The binder in this study covered a mostly greasy patch on an ester cyclase from Halobacteriales, where loops and helices bring leucine, valine and proline side chains together beside a few charged ones. The structures here are models, and every effect on binding is a computed estimate that no experiment has checked.

The target sequence: MSIRTLDEQRAEIRDLSDAMFNEKAYDRIADGYAEDVVMHNVPQGEDVEGIEAFEEWVRANHEAFPDFHVDIEDVVVGEEKTVTQYVATGTHEGPIPWLDIEPTGKEVEFRGTTVHRMEDGKAVEAWWYYDRLEMLQQLGVVPEQPPA

The starting design, a 64-residue minibinder: SIYLGYPNITDQDGLKIYIKSFKAYKEGDYKKTIELLEELKKYLDEYDLKKINEDIENLKKIVQ

Modelled complex:
């Protein structure tokens, strides 16, 4: 049985991210995520529990931003965790129902980091870290940050 | 300036109210803005509450 290299593991992570977010291949989510995965949306203080709820979240994200695109800038692979650093872009053309935001037509570009805890080659837990305030400011739904 | 920057709100219901208040403010509906900022208070810490009260008072001066 061959040992997967770090480069192979990083390529697999990039390929799955591209499939899920950029190509809308929702059937690929199960390739990387356990059925009972827990996702921590850290800026919102909310959990997404289970692979079905995660797929629903990804689909809702695509409804809000039909052209959503994730560009992974770096991947760090450890024994039990992986870390991705990314830039996400999209045009706000659909509702964001969890905040009662109607489409603004605005474009967003924001950076984020996701940590995945891995068991048997699948994510069982994840933490999403992104600048929610910056995203909301770009959407024009909250004020710009005041000067220092 | 009359309208403060983004207060520290983690509660989603509070954030929805804040977003609605900013929309009302941008539309010039300062009476509605005041109403929504009053509702927002229960989601705010003491520092942000002081700042919001100042905004409400300044907005009241405009709608006189």
């Amino acid at each position: 049985m061959s040992i997967r290299t770090l480069d192979e593991q990083r390529a697999e992570i990039r390929d799955l991210s591209d499939a899920m977010f950029n190509e809308k291949a929702y059937d690929r989510i199960a390739d990387g995520y356990a059925e009972d995965v827990v996702m921590h949306n850290v800026p919102q203080g909310e959990d997404v529990e289970g692979i079905e709820a995660f797929e629903e979240w990804v689909r809702a994200n695509h409804e809000a931003f039909p052209d959503f695109h994730v560009d992974i800038e770096d991947v760090v692979v450890g024994e039990e965790k992986t870390v991705t650093q990314y830039v996400a872009t999209g045009t706000h053309e659909g509702p964001i129902p969890w905040l009662d935001i109607e489409p603004t037509g605005k474009e967003v570009e924001f950076r984020g980091t996701t940590v995945h805890r891995m068991e048997d080659g699948k994510a069982v837990e994840a933490w999403w870290y992104y600048d929610r305030l910056e995203m909301l400011q770009q959407l024009g739904v909250v004020p710009e940050q005041p000067p220092a | 300036s009359i309208y403060l920057g983004y207060p520290n709100i983690t509660d989603q219901d509070g954030l929805k109210i804040y977003i609605k208040s900013f929309k009302a403010y941008k539309e010039g509906d300062y009476k509605k803005t005041i109403e929504l900022l009053e509702e927002l208070k229960k989601y705010l810490d003491e520092y942000d509450l002081k700042k919001i009260n100042e905004d409400i008072e300044n907005l009241k001066k405009i709608v006189q």

The binder met this patch with its opening loop and first helix. Every mutation below is on the binder, and each mutant was compared with the working design, the best one up to that point.

The first mutant, I19L+F22L, changed two helix residues: I19 lay against the target's I101 and V141, and F22 against V141, V142 and P143. It ranked far lower and could not be placed reliably on the target. Leucine is hydrophobic too, so shape may have mattered at one or both positions.

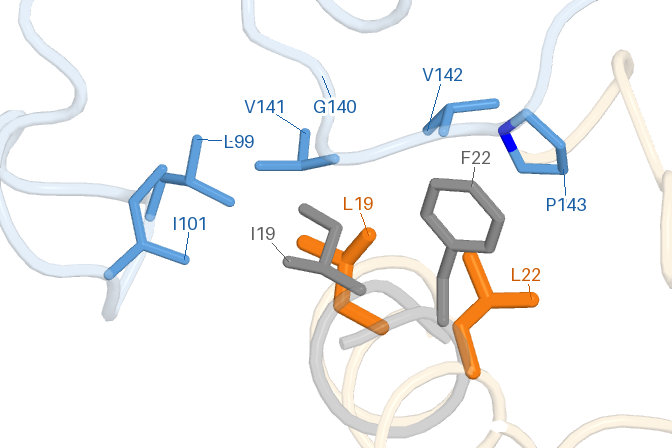
F22L and I19L near the target's I101 and V141 to P143, with old side chains in gray, new ones in orange and target residues in blue. These views use one predicted model apiece and draw its polar contacts as dashes; the text goes by what most predictions agree on, which may be fewer bonds.

Y6A+K16Y replaced a loop tyrosine that touched the target's L133 and V142, and a helix lysine that lay along L99 and D100. The pair was expected to hurt binding. A6 only grazed the target, while Y16 hydrogen-bonded to the backbone of D100 but left L99, as did the binder's L15. The new bond probably could not repay the lost packing.

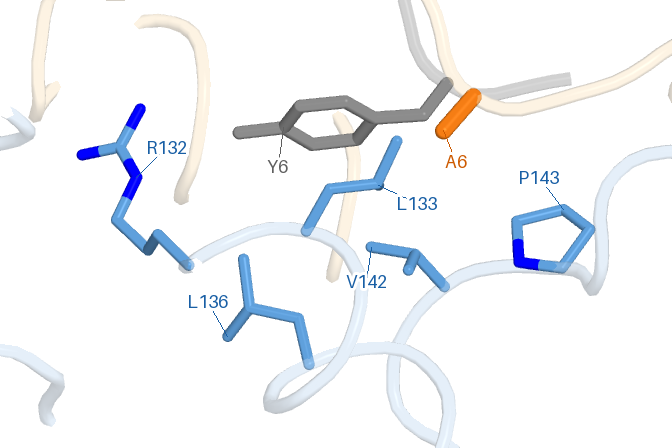
Y6A beside the target's L133, L136 and V142.

Y6W+F22H put different rings in place of Y6, by the target's L133 and V142, and F22, over V141 to P143. This mutant ranked lower, with no dependable binding arrangement. Histidine is rather polar for such a surface and tryptophan is bulky, so either could have been responsible.

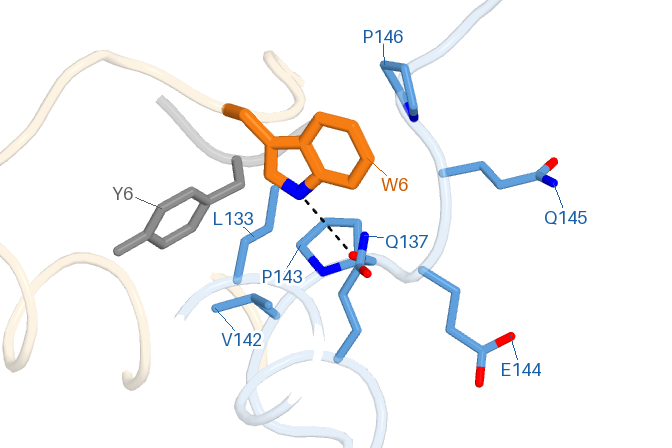
Y6W with the target's L133 and V142 to P146.

In Y18N+K26R, the helix gave up a tyrosine resting on the target's V142 and P143 and a lysine hydrogen-bonded to the backbone of G140. The ranking fell, and the model left the binder's position uncertain. A small amide would plausibly cover valine and proline poorly, though the arginine may have contributed.

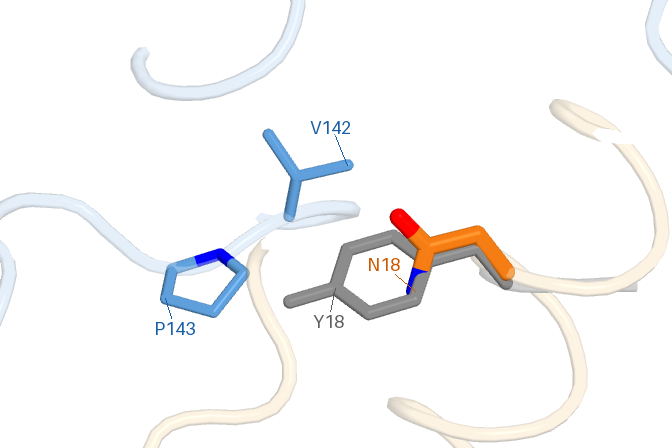
Y18N next to the target's V142 and P143.

P7N+Q12N changed a loop proline with no consistent target contact and a helix glutamine that hydrogen-bonded to the target's E46. It ranked higher and became the working design. N12 bonded to both E46 and R132, while N7 touched the target only faintly. The binder's T10 gained a backbone hydrogen bond to R132 and L15 settled against that arginine, although Y6 lost its packing. An amide can both donate and accept hydrogen bonds, and the shorter one may have fitted better between these opposite charges. Removing the proline could also have let the loop adjust.

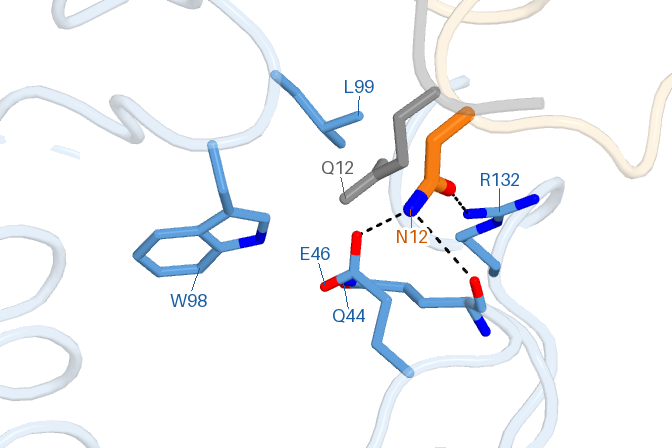
Q12N among the target's Q44, E46 and R132.

Next came T10R+I19L, at the threonine with the backbone bond to the target's R132 and the isoleucine against I101 and V141. These mutations were expected to hurt a great deal. R10 lost the bond and merely skimmed the surface. L19 kept its partners, but the binder's Y18 slipped off P143. Placing one arginine near another may have been costly, and the leucine remained a suspect too.

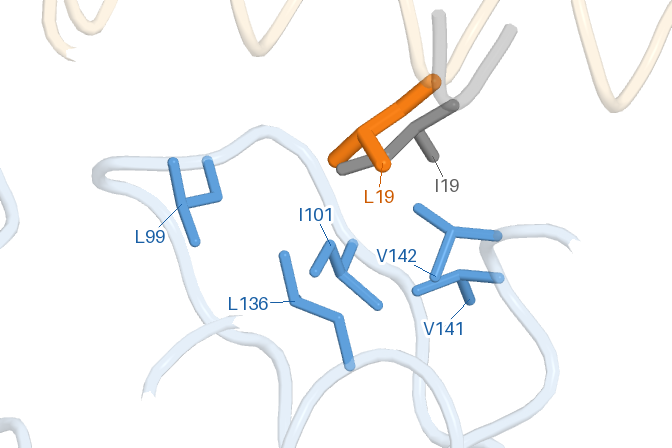
I19L near the target's I101 and V141.

T10D+L15I revisited that threonine, with its backbone bond to R132, along with a leucine nestled against the target's L99, R132 and L136. The mutant ranked higher, and both mutations were carried forward. D10 and I15 made the same contacts as their predecessors, so no new interaction explained the gain. A negative charge near R132 might have been favorable, or isoleucine might have fitted more snugly.

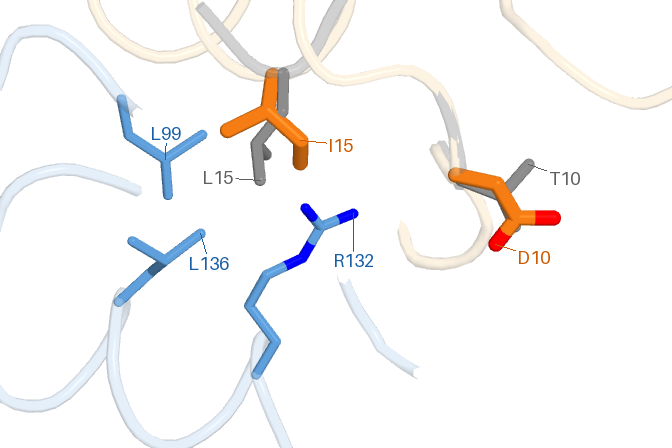
L15I and T10D with the target's L99, R132 and L136.

Y3Q+L44A altered two loop residues: Y3 by then only brushed the target's P143, and the binder's L44 had no lasting contact. The pair was expected to help and joined the working design. Q3 brushed P143 in turn and A44 made no regular contact, while the binder's N7 loosened from L133 and I9 lost a backbone bond to R132. The contacts did not account for the improvement.

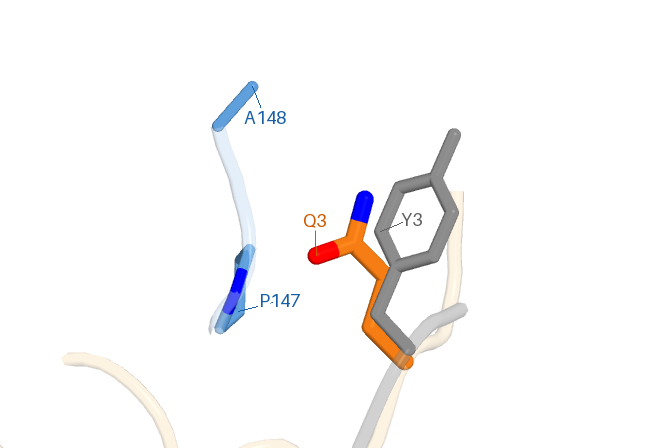
Y3Q near the target's P147 and A148.

L4F+I19R swapped a loop leucine at the fringe of the target's P143 and the isoleucine seated on I101 and V141. It ranked much lower, and no trustworthy complex emerged. Forcing a charged arginine against hydrophobic side chains seemed the likelier problem, though L4F was not tested separately.

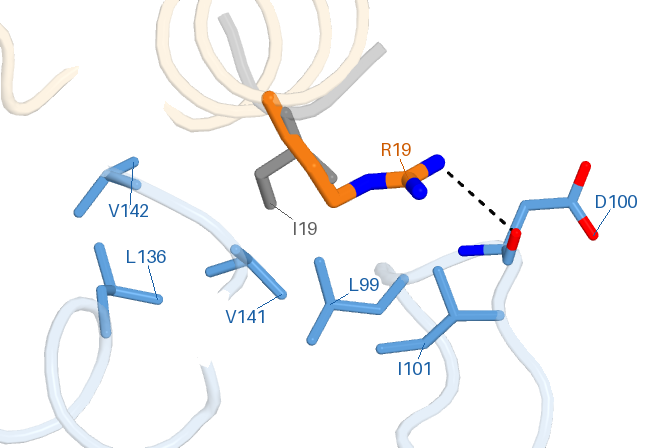
I19R by the target's L99, I101 and V141.

N12W+K16F brought in aromatic rings. N12 had been touching the target's Q44 and bonding to E46 and R132, and K16 had been lying along L99 and D100. The predicted harm was large. Both rings found the target's W98, but the hydrogen bonds at position 12 vanished, the binder's I15 left L99, and I19 left I101. The bulky pair may have levered the helix out of its seat.

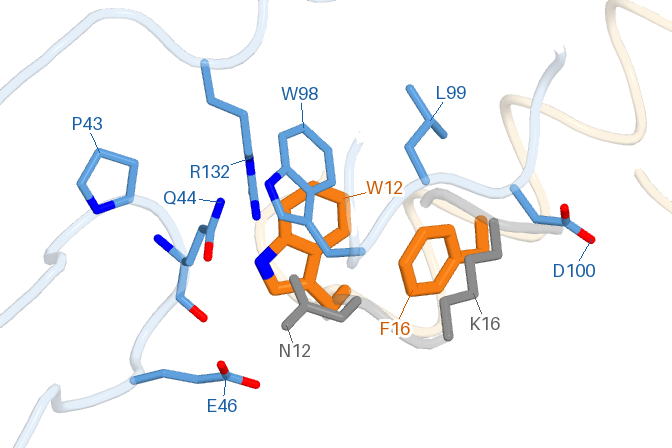
N12W and K16F around the target's E46, W98, L99 and R132.

N7F+F22Y changed an asparagine in slight contact with the target's L133 and the phenylalanine over V141 to P143. The ranking stayed about level, and the working design was retained. F7 reached the target's P146, and Y22 kept the partners of F22. Tyrosine preserves the flat six-membered ring, which may have been why it appeared tolerable here.

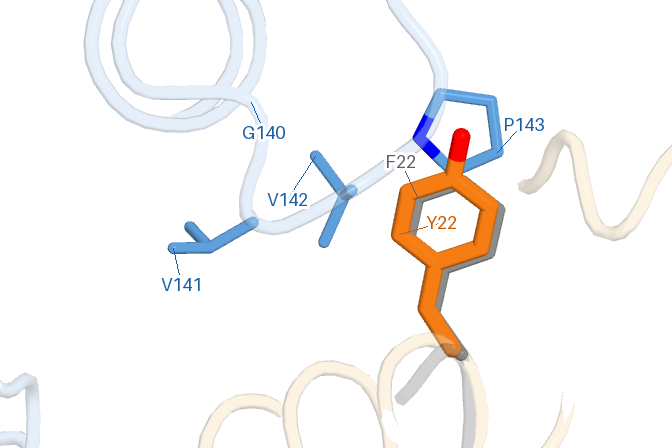
F22Y with the target's G140 to P143.

I9L+F22Y paired the same change over V141 to P143 with one at a loop isoleucine that grazed the target's R132. This combination ranked lower. Both new residues kept the old contacts, leaving no visible cause. Since F22Y had just appeared in a neutral mutant, suspicion leaned toward I9L.

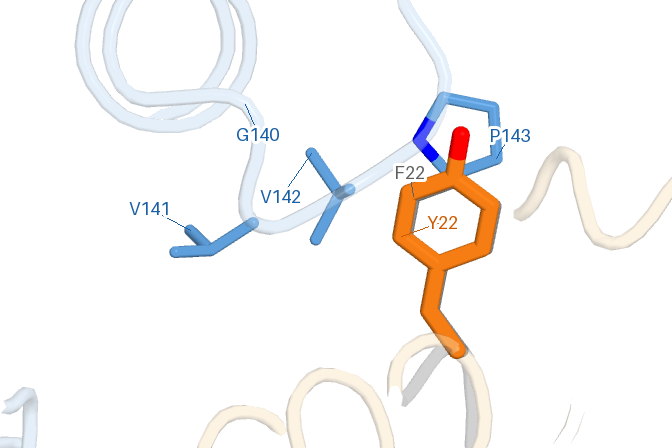
F22Y beside the target's V141, V142 and P143.

Q3R+F22H replaced the glutamine at the edge of the target's P143 and, again, the ring covering V141 to P143. It was expected to hurt badly, and the modeled placement was unreliable. Both mutants containing H22 had now behaved this way, suggesting that a smaller, more polar ring suited this surface poorly.

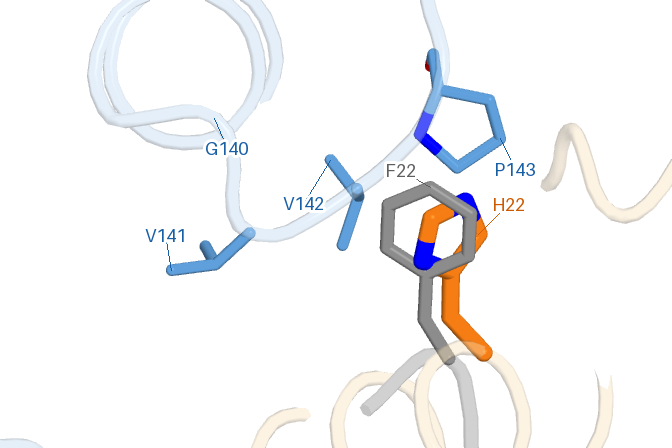
F22H near the target's V141, V142 and P143.

I19S+F22N put small polar residues where the helix met the target's I101 and V141 to P143. The mutant fell far below the working design and had no convincing docked position. Serine and asparagine offer little nonpolar surface, so the pair probably stripped away much of the hydrophobic contact.

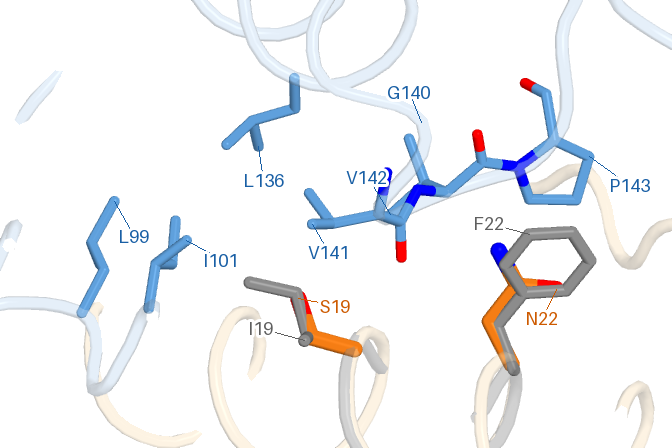
F22N and I19S, with the mutant laid onto the earlier design's pose, near the target's I101 and V141 to P143.

Q3E+Y18W changed the glutamine skimming the target's P143 and the tyrosine on V142 and P143. A lower ranking followed. E3 remained peripheral, and W18 added the target's L133 to the old partners, but the binder's I15 lost L99 and K16 lost D100. The larger ring may have tilted the helix, gaining on one side at the other's expense.

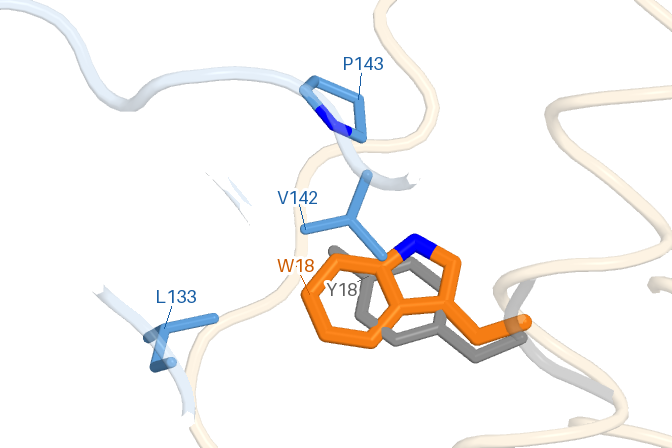
Y18W with the target's L133, V142 and P143.

I9L+K51A combined the isoleucine that grazed the target's R132 with a third-helix lysine lacking any regular target contact. It ranked far lower. Neither position changed its own contacts, yet the binder shifted: I15 and K16 came off L99, and K16 also left D100. With I9L now in two lower-ranked mutants, an indirect effect on the loop's shape seemed possible, though K51A could have shared the blame.

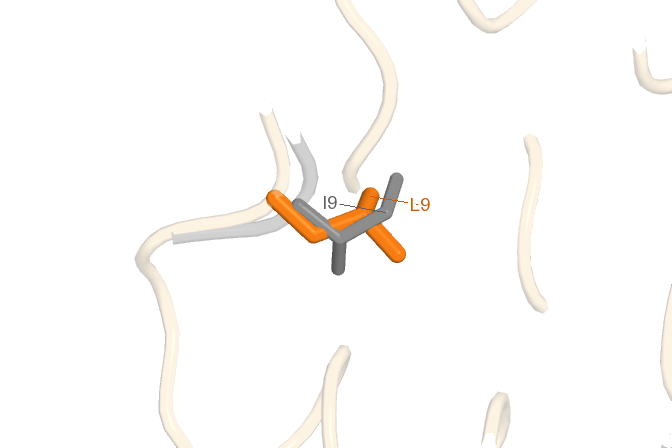
I9L, with no target residue close enough to be drawn.

K16R+K51L exchanged the lysine along the target's L99 and D100 and that same third-helix lysine away from the interface. Little change in binding was predicted, and neither mutation was kept. R16 stayed on L99, formed a salt bridge with D100 and hydrogen-bonded to the backbone of W98. Arginine apparently did the job of lysine, with a long stem for the leucine and a positive tip for the aspartate, but the extra bonds brought this pair no clear gain.

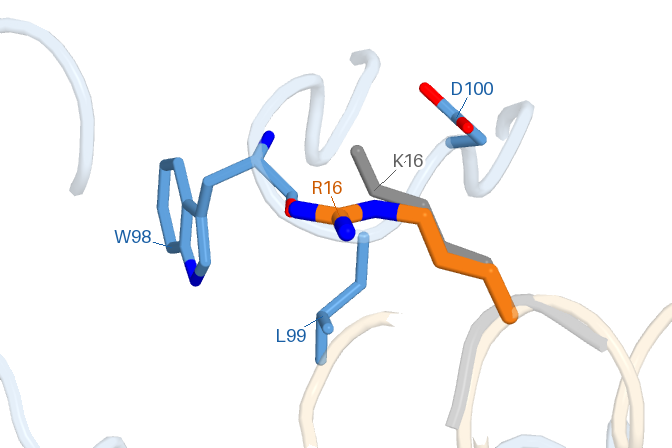
K16R among the target's W98, L99 and D100.

G5A+Y18L altered a loop glycine just within reach of the target's P143 and the tyrosine across V142 and P143. The pair was expected to hurt. A5 made only glancing contacts, and L18 held V142 but lost P143. Aromatic rings stack well on proline, which could explain the drop, although alanine may also have restricted the loop.

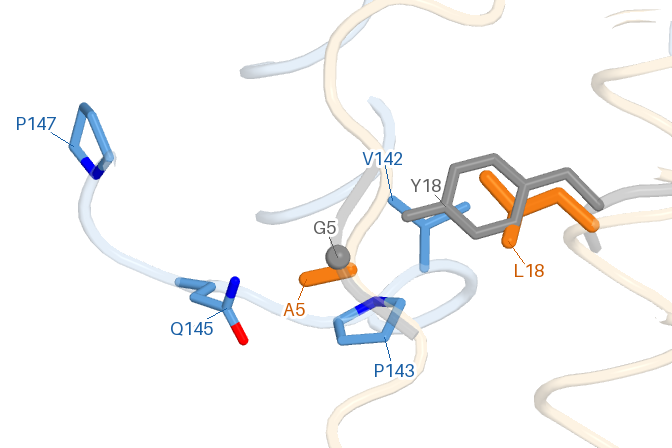
G5A and Y18L near the target's V142, P143 and Q145.

The best design overall carried Y3Q+P7N+T10D+Q12N+L15I+L44A. It ranked far higher than the starting design, and its interface was modeled with confidence.

Its sequence: SIQLGYNNIDDNDGIKIYIKSFKAYKEGDYKKTIELLEELKKYADEYDLKKINEDIENLKKIVQ

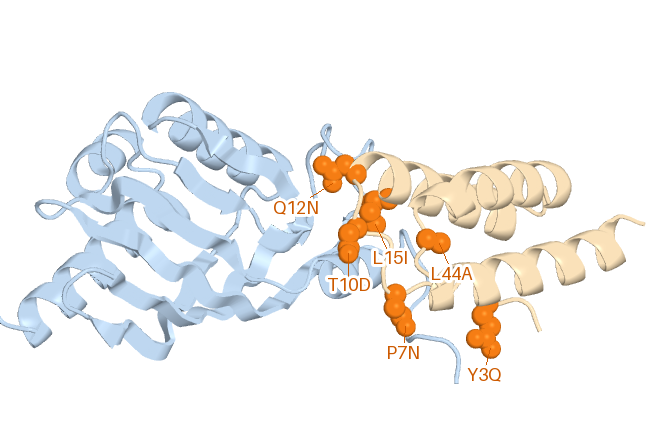
The whole final complex, with the target in pale blue, the binder in pale orange and side chains that differ from the start as orange spheres.

For this target, the predictions favor a helix with a closely fitted hydrophobic face. That means isoleucine at binder position 15 against the target's L99, R132 and L136, isoleucine at 19 against I101 and V141, tyrosine at 18 over V142 and P143, and phenylalanine, or possibly tyrosine, at 22 over V141 to P143. Around that face they favor a short amide at 12 bridging the target's E46 and R132, and a long, positive side chain at 16 along L99 and D100. The best design also held R132 through the backbone of its D10 and reached the backbone of G140 with its K26.

The predictions argue against polar or charged residues at binder positions 18, 19 and 22, bulky rings at 12 and 16, tryptophan at 18 and arginine at 10. Even leucine at 9, 18, 19 or 22 appeared only in lower-ranked mutants. Because mutations always came in pairs, these preferences are inferences, but they point toward keeping the helix seated across the whole patch, from the target's L99 to P143, ahead of adding any single contact.